# Side-chain edits in a minibinder against a Bacillales Rho N-terminal-like domain protein

The target is a Rho termination factor-like N-terminal domain-containing protein from Bacillales, possibly a single domain of it. Its binding site combines strands, loops and an adjoining helical surface, and is addressed here by a 94-residue minibinder. All structures and binding effects are model predictions, and experiments might show otherwise.

Target sequence: MPMFTANSYLSHKGSLVEPGADVELTEEQAKHLGDKVTPHAAAPEKPLEEKTVAELKAEAKQLEIEGYNDLKKDELVKAISESQK

Starting binder sequence: SAVRIARRAARRVERIAGMPDRVRRARRIVRRVLRRMRGRGYDRRIRAFARAARLNFEIYDAGRIGSAAKAVENILANFKLLINELEEAARASQ

Predicted starting complex, target first:
């Protein structure tokens, strides 16, 4: 069952969920909540080329790519793509 | 039924969401639901709903939520969760 981060106070299964806490919801439940939850699972994939430089740097950091702060957008896309092979 | 009470309340929150006094109206709707749900067999869920509603109103009152519209959206989200859980409980009892 997918995990989400709560963006507001929610009641779920008889317990309080604080902002920032994890909550397990069905996709249908999450659909009704809109922006009150953020999915932990990968968002629908944008092509890497459509992501911002800031997003690409965050991914490069997560993947532990050396020197990512100095890379241009094309270089980030290439490096992330190659590290995921 | 408890599901019907919660559904009606959520519809009222949706109707008042555009009004200037929407937060005051939302508080009143929440208080009415809590009163009407008392003793119907869902007390743990209703207490959690009440706590979440109170805290969402408190962060609005403290200036931590930027708009009345967002405060009301938080209340509506909690009604939608409550409705879903009450529907599940009703189905499980059949």
């Amino acid at each position: 069952m997918p995990m989400f981060t709560a963006n507001s106070y929610l009641s779920h299964k008889g317990s309080l969920v604080e902002p920032g806490a994890d909550v397990e919801l069905t996709e249908e439940q999450a659909k009704h909540l809109g922006d009150k939850v953020t999915p932990h699972a990968a968002a629908p994939e944008k092509p890497l080329e459509e992501k911002t430089v800031a997003e690409l740097k965050a991914e490069a950091k997560q993947l532990e790519i050396e020197g990512y702060n100095d890379l241009k957008k094309d270089e980030l896309v290439k490096a992330i793509s190659e590290s995921q092979k | 039924s408890a599901v019907r009470i919660a559904r009606r309340a959520a519809r009222r929150v949706e109707r008042i969401a555009g009004m200037p006094d929407r937060v005051r109206r939302a508080r009143r709707i929440v208080r009415r639901v809590l009163r009407r749900m008392r003793g119907r067999g869902y007390d743990r869920r209703i207490r959690a709903f009440a706590r979440a509603a109170r805290l969402n109103f408190e962060i609005y009152d403290a200036g931590r939520i930027g708009s009345a519209a967002k405060a009301v959206e938080n209340i509506l989200a909690n009604f939608k969760l409550l409705i879903n859980e009450l529907e599940e409980a009703a189905r499980a009892s059949q």

Initially, binder helix 3 lies along the target from Tyr9 to Leu16. Helix 4 shares part of that segment and also reaches target Gln29, His32, Leu33 and Lys36. Each design is made from, and compared with, the current lead, which at first is the starting binder.

## Arg45Gln/Phe49Ile/Asn84Ile

The model estimates that Arg45Gln/Phe49Ile/Asn84Ile diminishes binding. Binder Gln45 stays peripheral, Ile49 engages target Ser11, and Ile84 trades a hydrogen bond to target Gln29 for packing against Glu28, Gln29 and His32. Binder Arg44 also loses its bond to the target Lys13 backbone, and binder Leu81 leaves target Leu10 while gaining Gln29. These losses may outweigh the new packing, though no single edit can be blamed.

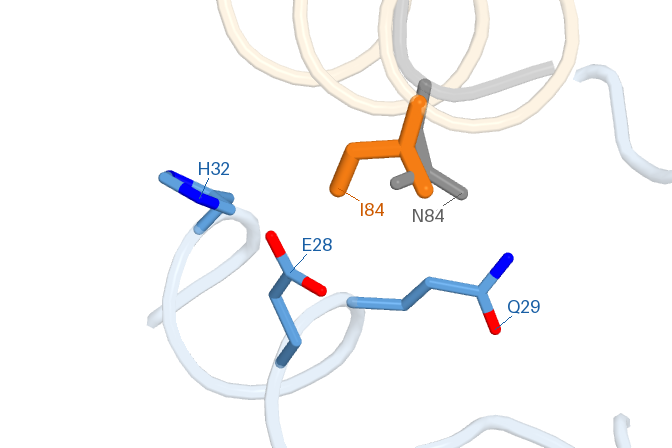
Asn84Ile beside target Glu28, Gln29 and His32, with the old side chain gray, the new one orange and target residues blue. These views use one predicted model apiece and draw its polar contacts as dashes; the text counts only contacts that most of the models share.

## Arg51Trp/Ala52Leu/Asn78Leu

Arg51Trp/Ala52Leu/Asn78Leu is a large predicted loss for binding, and the binder cannot be placed reliably. In the current lead, Arg51 rests on target Leu16, Ala52 fits against target Tyr9, Leu10 and Ser11, and Asn78 hydrogen-bonds to the target backbone at Tyr9 and Ser11. A leucine side chain cannot make those bonds, and the added bulk may crowd the strand.

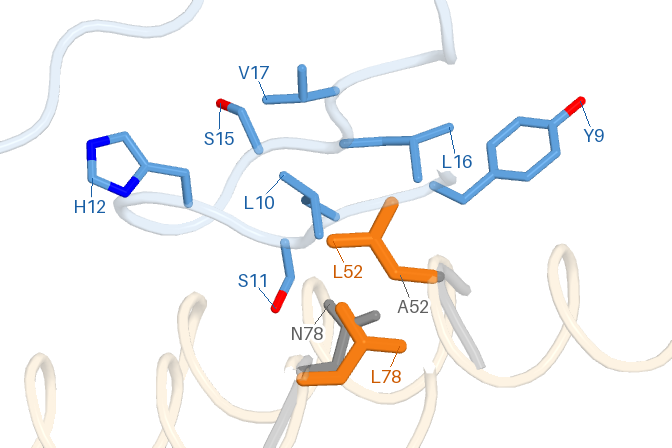
Ala52Leu and Asn78Leu superimposed on the earlier pose, near target Tyr9, Leu10, Ser11 and Leu16.

## Leu81Trp

Predicted binding deteriorates sharply after Leu81Trp. Binder Leu81 sits against target Leu10 and Leu33, a hydrophobic patch spanning strand and helix. Tryptophan yields no dependable complex, plausibly because its ring system is too large for this space.

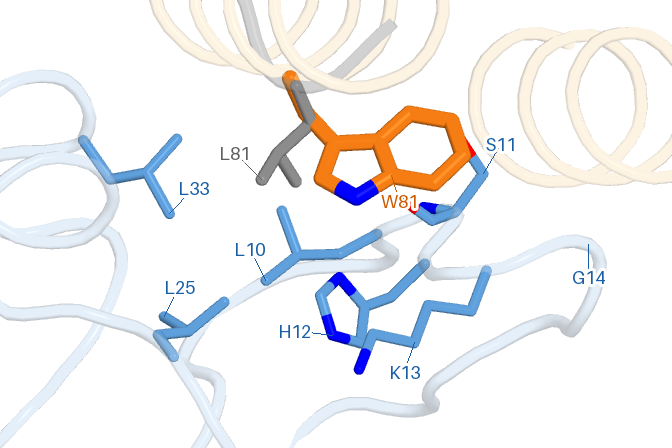
Leu81Trp overlaid on the earlier pose, with target residues including Leu10, Leu25 and Leu33.

## Asn56Gln/Ala77Pro/Asn84Asp

By the model's estimate, Asn56Gln/Ala77Pro/Asn84Asp weakens binding. Binder Gln56 and Asp84 preserve the hydrogen bonds to target Tyr9 and Gln29, respectively, and binder Pro77 adds contact with target Leu33. Packing is lost between binder position 84 and target Gln29, and between binder Ala52 and target Ser11. Proline may strain helix 4, but its effect is not isolated.

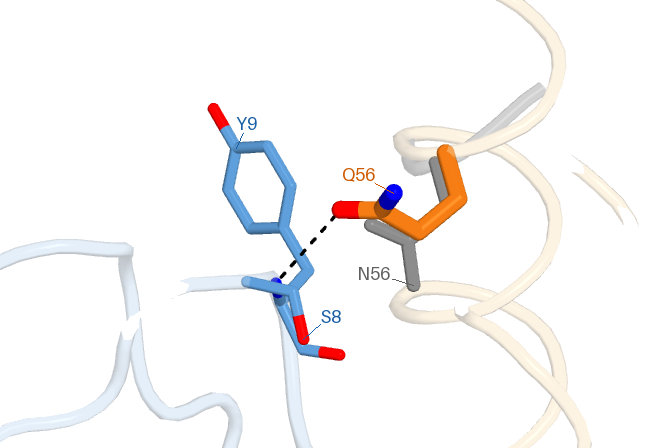
Asn56Gln beside target Ser8 and Tyr9.

## Leu81Asp

Leu81Asp is a severe loss for computed binding. The binder's packing on target Leu10 and Leu33 gives way to an uncertain placement. Burying a carboxylate among leucines is probably costly, and together with the tryptophan result this suggests that position 81 needs both hydrophobicity and moderate size.

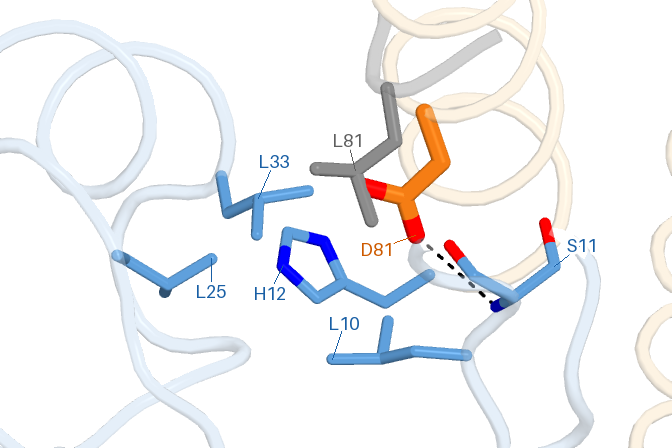
Leu81Asp with target Leu10, Ser11, His12, Leu25 and Leu33.

## Arg51Ile

Modelled binding remains comparable after Arg51Ile. Both binder residues lie against target Leu16, so the contact seems to depend on aliphatic carbon more than on charge. The current lead retains arginine.

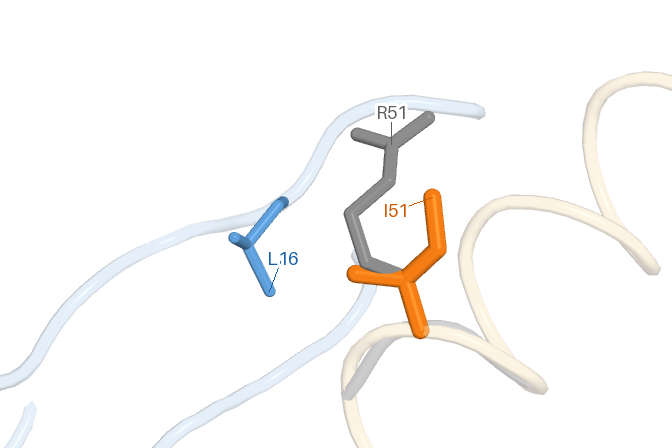
Arg51Ile next to target Leu16.

## Ala52Leu/Glu73Leu/Glu85Ser

The model estimates that Ala52Leu/Glu73Leu/Glu85Ser greatly diminishes binding, and it settles on no clear arrangement. The edits enlarge the closely packed binder Ala52, remove the charge that pairs binder Glu73 with target Lys36, and shorten the side chain reaching the target Lys13 backbone. Ala52Leu also appeared in an earlier large loss, which casts suspicion on it without isolating it.

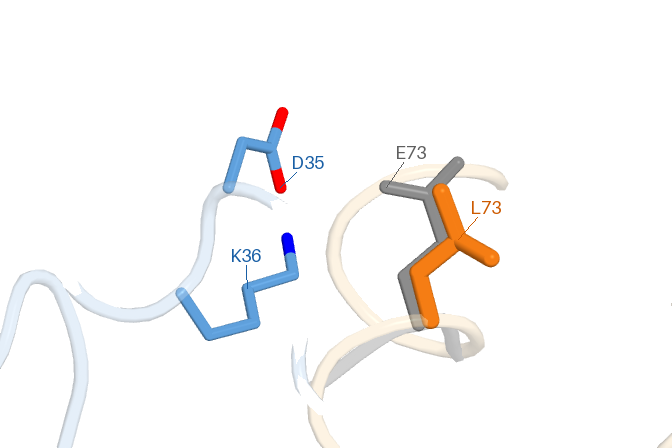
Glu73Leu placed on the earlier pose, beside target Asp35 and Lys36.

## Glu85Asp

Glu85Asp is a predicted gain for binding. The shorter binder side chain gives up packing on target His12 but keeps the hydrogen bond to the Lys13 backbone. New hydrogen bonds join binder Asn78 to target Ser11 and binder Lys80 to the target His32 backbone, suggesting that helix 4 seats more favorably. This design becomes the current lead.

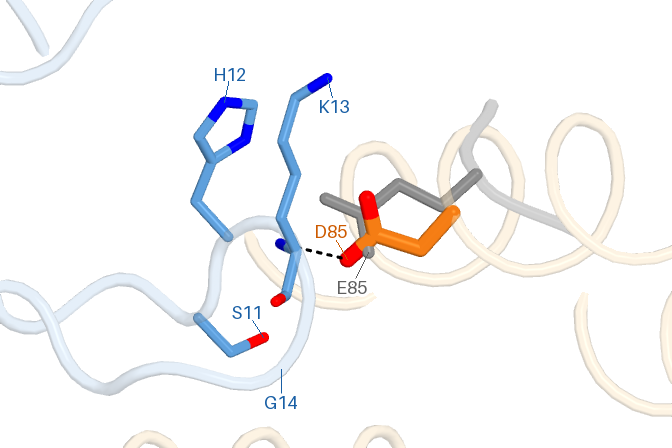
Glu85Asp with target Ser11, His12, Lys13 and Gly14.

## Arg45Leu

Computed binding improves after Arg45Leu. Binder Arg45 only grazes target Gly14, whereas leucine packs against target Lys13. The benefit may come from steadier contact with this loop, or from removing a positive charge near the lysine. The edit is carried forward alongside Glu85Asp.

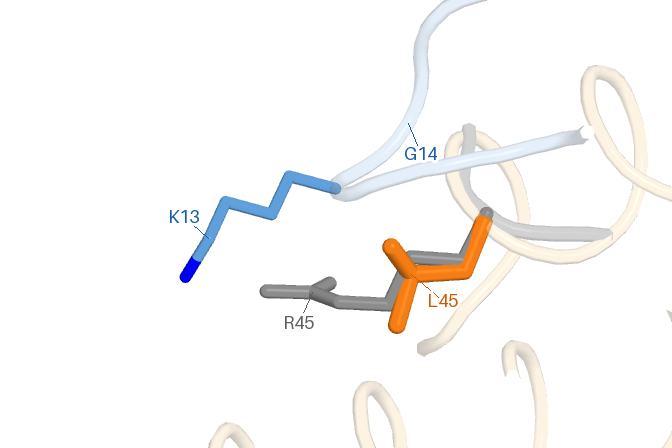
Arg45Leu beside target Lys13 and Gly14.

## Ala10Tyr/Ile59Ala/Lys80Tyr

The model estimates that Ala10Tyr/Ile59Ala/Lys80Tyr boosts binding. Binder Tyr10 reaches from helix 1 to hydrogen-bond with target His32, where alanine made no lasting contact. Binder Tyr80 gives up lysine's bond to the target His32 backbone but covers both Gln29 and His32.

These additions apparently outweigh the packing lost between binder positions 52, 56 and 59 and target Tyr9, and between binder Ala77 and target Lys36. All three edits enter the current lead, although this comparison cannot apportion the credit.

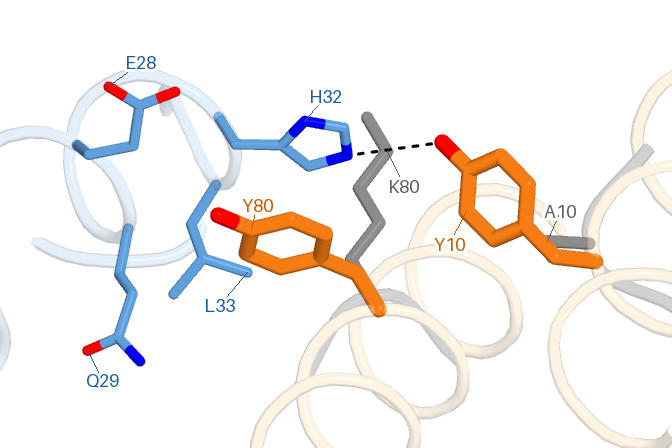
Lys80Tyr and Ala10Tyr with target Glu28, Gln29, His32 and Leu33.

## Tyr80Ser

Tyr80Ser is a modelled loss for binding. The binder's aromatic ring spans target Gln29 and His32, while serine scarcely reaches His32. A hydroxyl on so short a side chain seems a poor substitute for that broad surface.

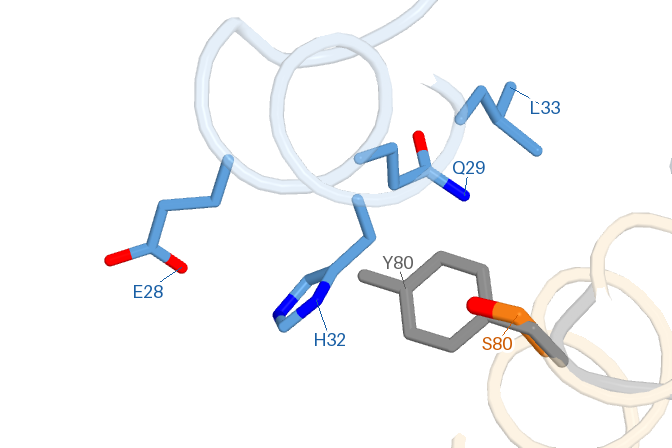
Tyr80Ser facing target Glu28, Gln29, His32 and Leu33.

## Ala62Ser

Predicted binding stays about the same after Ala62Ser. Neither residue at this binder helix 3 position makes persistent contact with the target, which probably explains the tolerance. The edit is not retained.

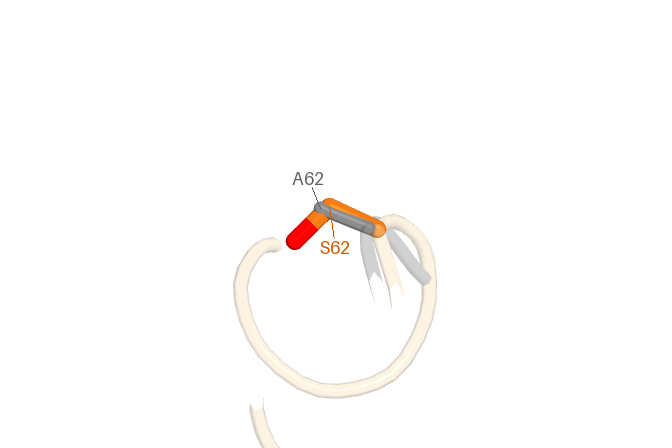
Ala62Ser, with no target residue near enough to be drawn.

## Asn56Phe

According to the model, Asn56Phe reduces binding. Binder Asn56 hydrogen-bonds to the target Tyr9 backbone, whereas phenylalanine can only pack against that residue. Binder Asn74 also switches its hydrogen bond from target Lys36 to Ser8. Added nonpolar contact appears not to repay the loss of a polar partner for the backbone.

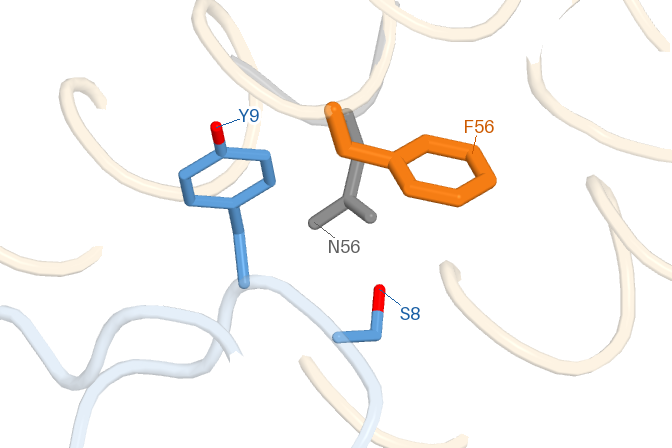
Asn56Phe alongside target Ser8 and Tyr9.

## Tyr80Arg

Tyr80Arg is an expected loss for binding. Binder Arg80 contacts target His32 and bonds to its backbone, as lysine did, but lacks tyrosine's packing on target Gln29. The hydrogen bond from binder Tyr10 to target His32 also disappears. A flexible cation seems to suit this helical surface less well than a flat ring.

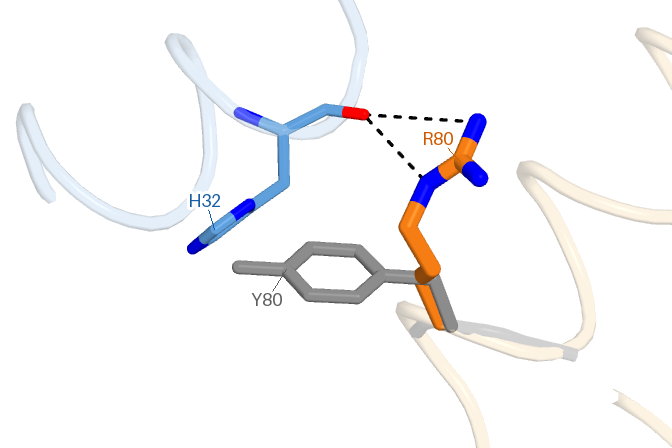
Tyr80Arg near target His32, with the old binder superimposed on the new pose.

## Arg44His/Asn74His/Asp85Glu

Computed binding deteriorates after Arg44His/Asn74His/Asp85Glu. Binder His44 largely withdraws from target Gly14, His74 bonds to target Ser8 instead of Lys36, and Glu85 regains packing on target His12. Target Lys13 loses both its contact with binder Leu45 and a salt bridge to binder Glu88. The result agrees with the earlier preference for aspartate at 85, although the histidines may contribute.

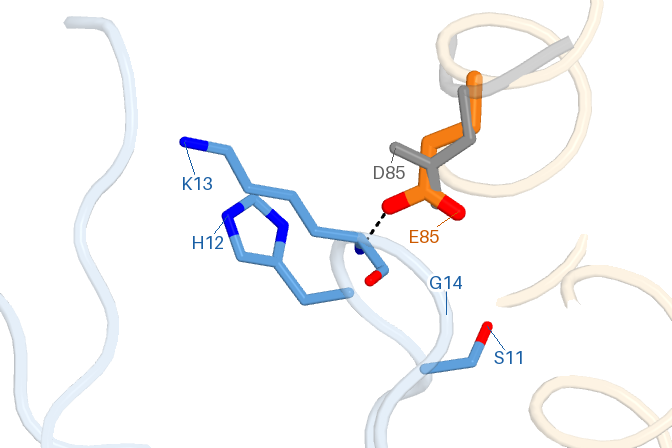
Asp85Glu with target Ser11, His12, Lys13 and Gly14.

## Ala52Lys

The model estimates that Ala52Lys strongly diminishes binding. Lysine adds target Tyr9 and Leu16 to alanine's contacts with Leu10 and Ser11. However, binder Asn56 loses its bond to the target Tyr9 backbone, and binder Glu73 its salt bridge to target Lys36. A long, charged side chain in this tight space probably disturbs the surrounding interface, even while touching more of the target.

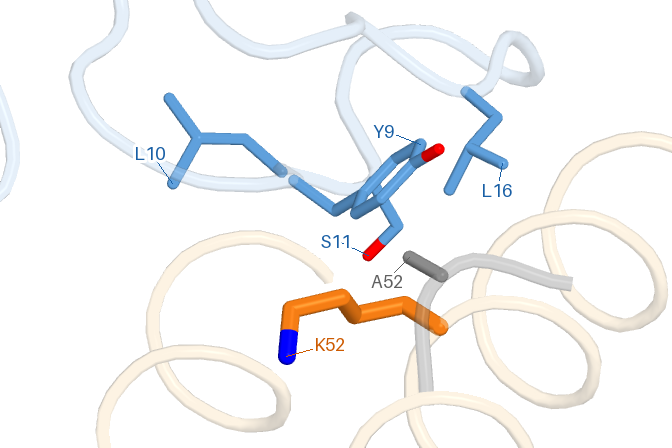
Ala52Lys among target Tyr9, Leu10, Ser11 and Leu16.

## Leu45Asp

Leu45Asp is predicted to be binding-neutral. Packing on target Lys13 is exchanged for a hydrogen bond to the Gly14 backbone, and binder Arg44 gains bonds to target Gly14 and Ser15. Unlike the original arginine, leucine and aspartate both engage the loop and lack positive charge, which may explain their similar standing. Leucine stays in the current lead.

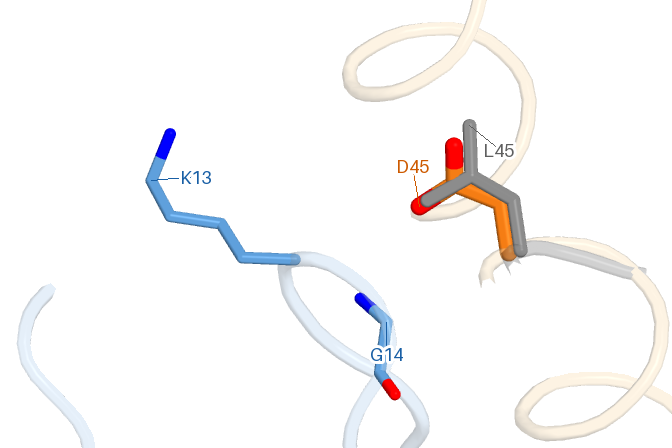
Leu45Asp beside target Lys13 and Gly14.

## Tyr10Phe/Ala77Ser/Tyr80Arg

Modelled binding falls steeply after Tyr10Phe/Ala77Ser/Tyr80Arg. Lacking a hydroxyl, binder Phe10 cannot keep the hydrogen bond to target His32, while binder Arg80 retains contact with target His32 but not Gln29. Binder position 77 remains marginal. The decline exceeds that of Tyr80Arg alone, which already breaks the same bond, so the contacts do not fully explain its size.

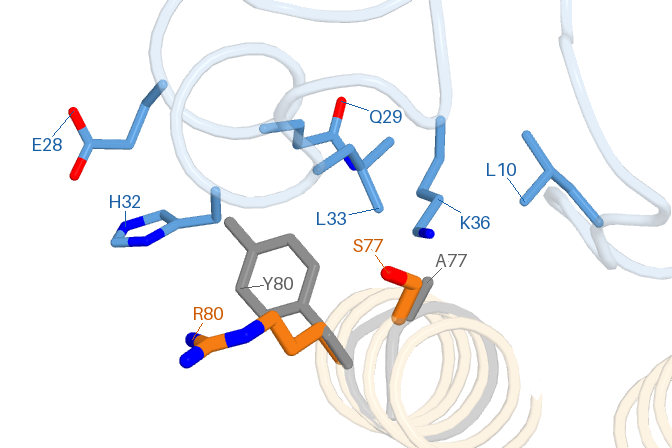
Tyr80Arg and Ala77Ser with target residues including Gln29, His32, Leu33 and Lys36.

## Ala52Gly/Asn74Ala/Tyr80Asn

Ala52Gly/Asn74Ala/Tyr80Asn is a large computed loss for binding. Each smaller binder residue makes only glancing contact: Gly52 loses packing on target Leu10 and Ser11, Ala74 the bond to target Lys36, and Asn80 the coverage of target Gln29 and His32. Binder Tyr10 also loses its bond to target His32. The effects may accumulate, and glycine could additionally loosen helix 3.

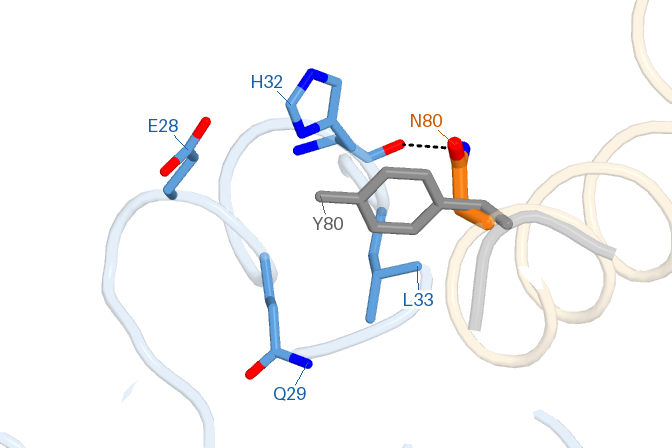
Tyr80Asn opposite target Glu28, Gln29, His32 and Leu33.

## Ala10Tyr/Arg45Leu/Ile59Ala/Lys80Tyr/Glu85Asp

The best design overall carries Ala10Tyr/Arg45Leu/Ile59Ala/Lys80Tyr/Glu85Asp. It is predicted to bind far better than the starting binder, with a confidently modelled interface.

Final binder sequence: SAVRIARRAYRRVERIAGMPDRVRRARRIVRRVLRRMRGRGYDRLIRAFARAARLNFEAYDAGRIGSAAKAVENILANFYLLINDLEEAARASQ

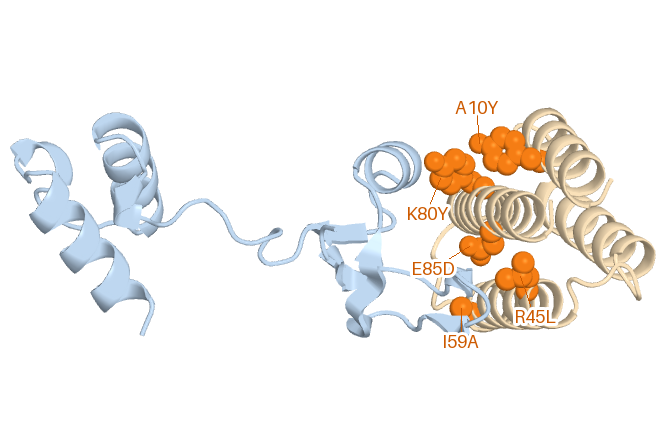
The final complex, with the target pale blue, the binder pale orange and side chains that differ from the start as orange spheres.

At the center of the interface, the predictions favor a close fit: a small alanine at binder position 52 against target Leu10 and Ser11, and a medium-sized aliphatic residue, leucine, at 81 against target Leu10 and Leu33. Beside these, binder Asn56 and Asn78 supply amides that bond to the target backbone, although only Asn56 is tested alone.

On the target helix, the predictions favor tyrosine at binder position 80 over target Gln29 and His32, accompanied by binder Tyr10, whose separate contribution is unresolved. At the target Lys13 loop they favor aspartate over glutamate at binder position 85, and leucine or aspartate over arginine at 45. Binder Glu73 and Asn74 provide polar partners for target Lys36, while binder positions 51 and 62 tolerate isoleucine and serine, respectively.

The binder changes to avoid, on these predictions, are a long or bulky side chain at 52, a large ring or an acid at 81, a nonpolar ring at 56, and a small polar or flexible cationic residue in place of Tyr80.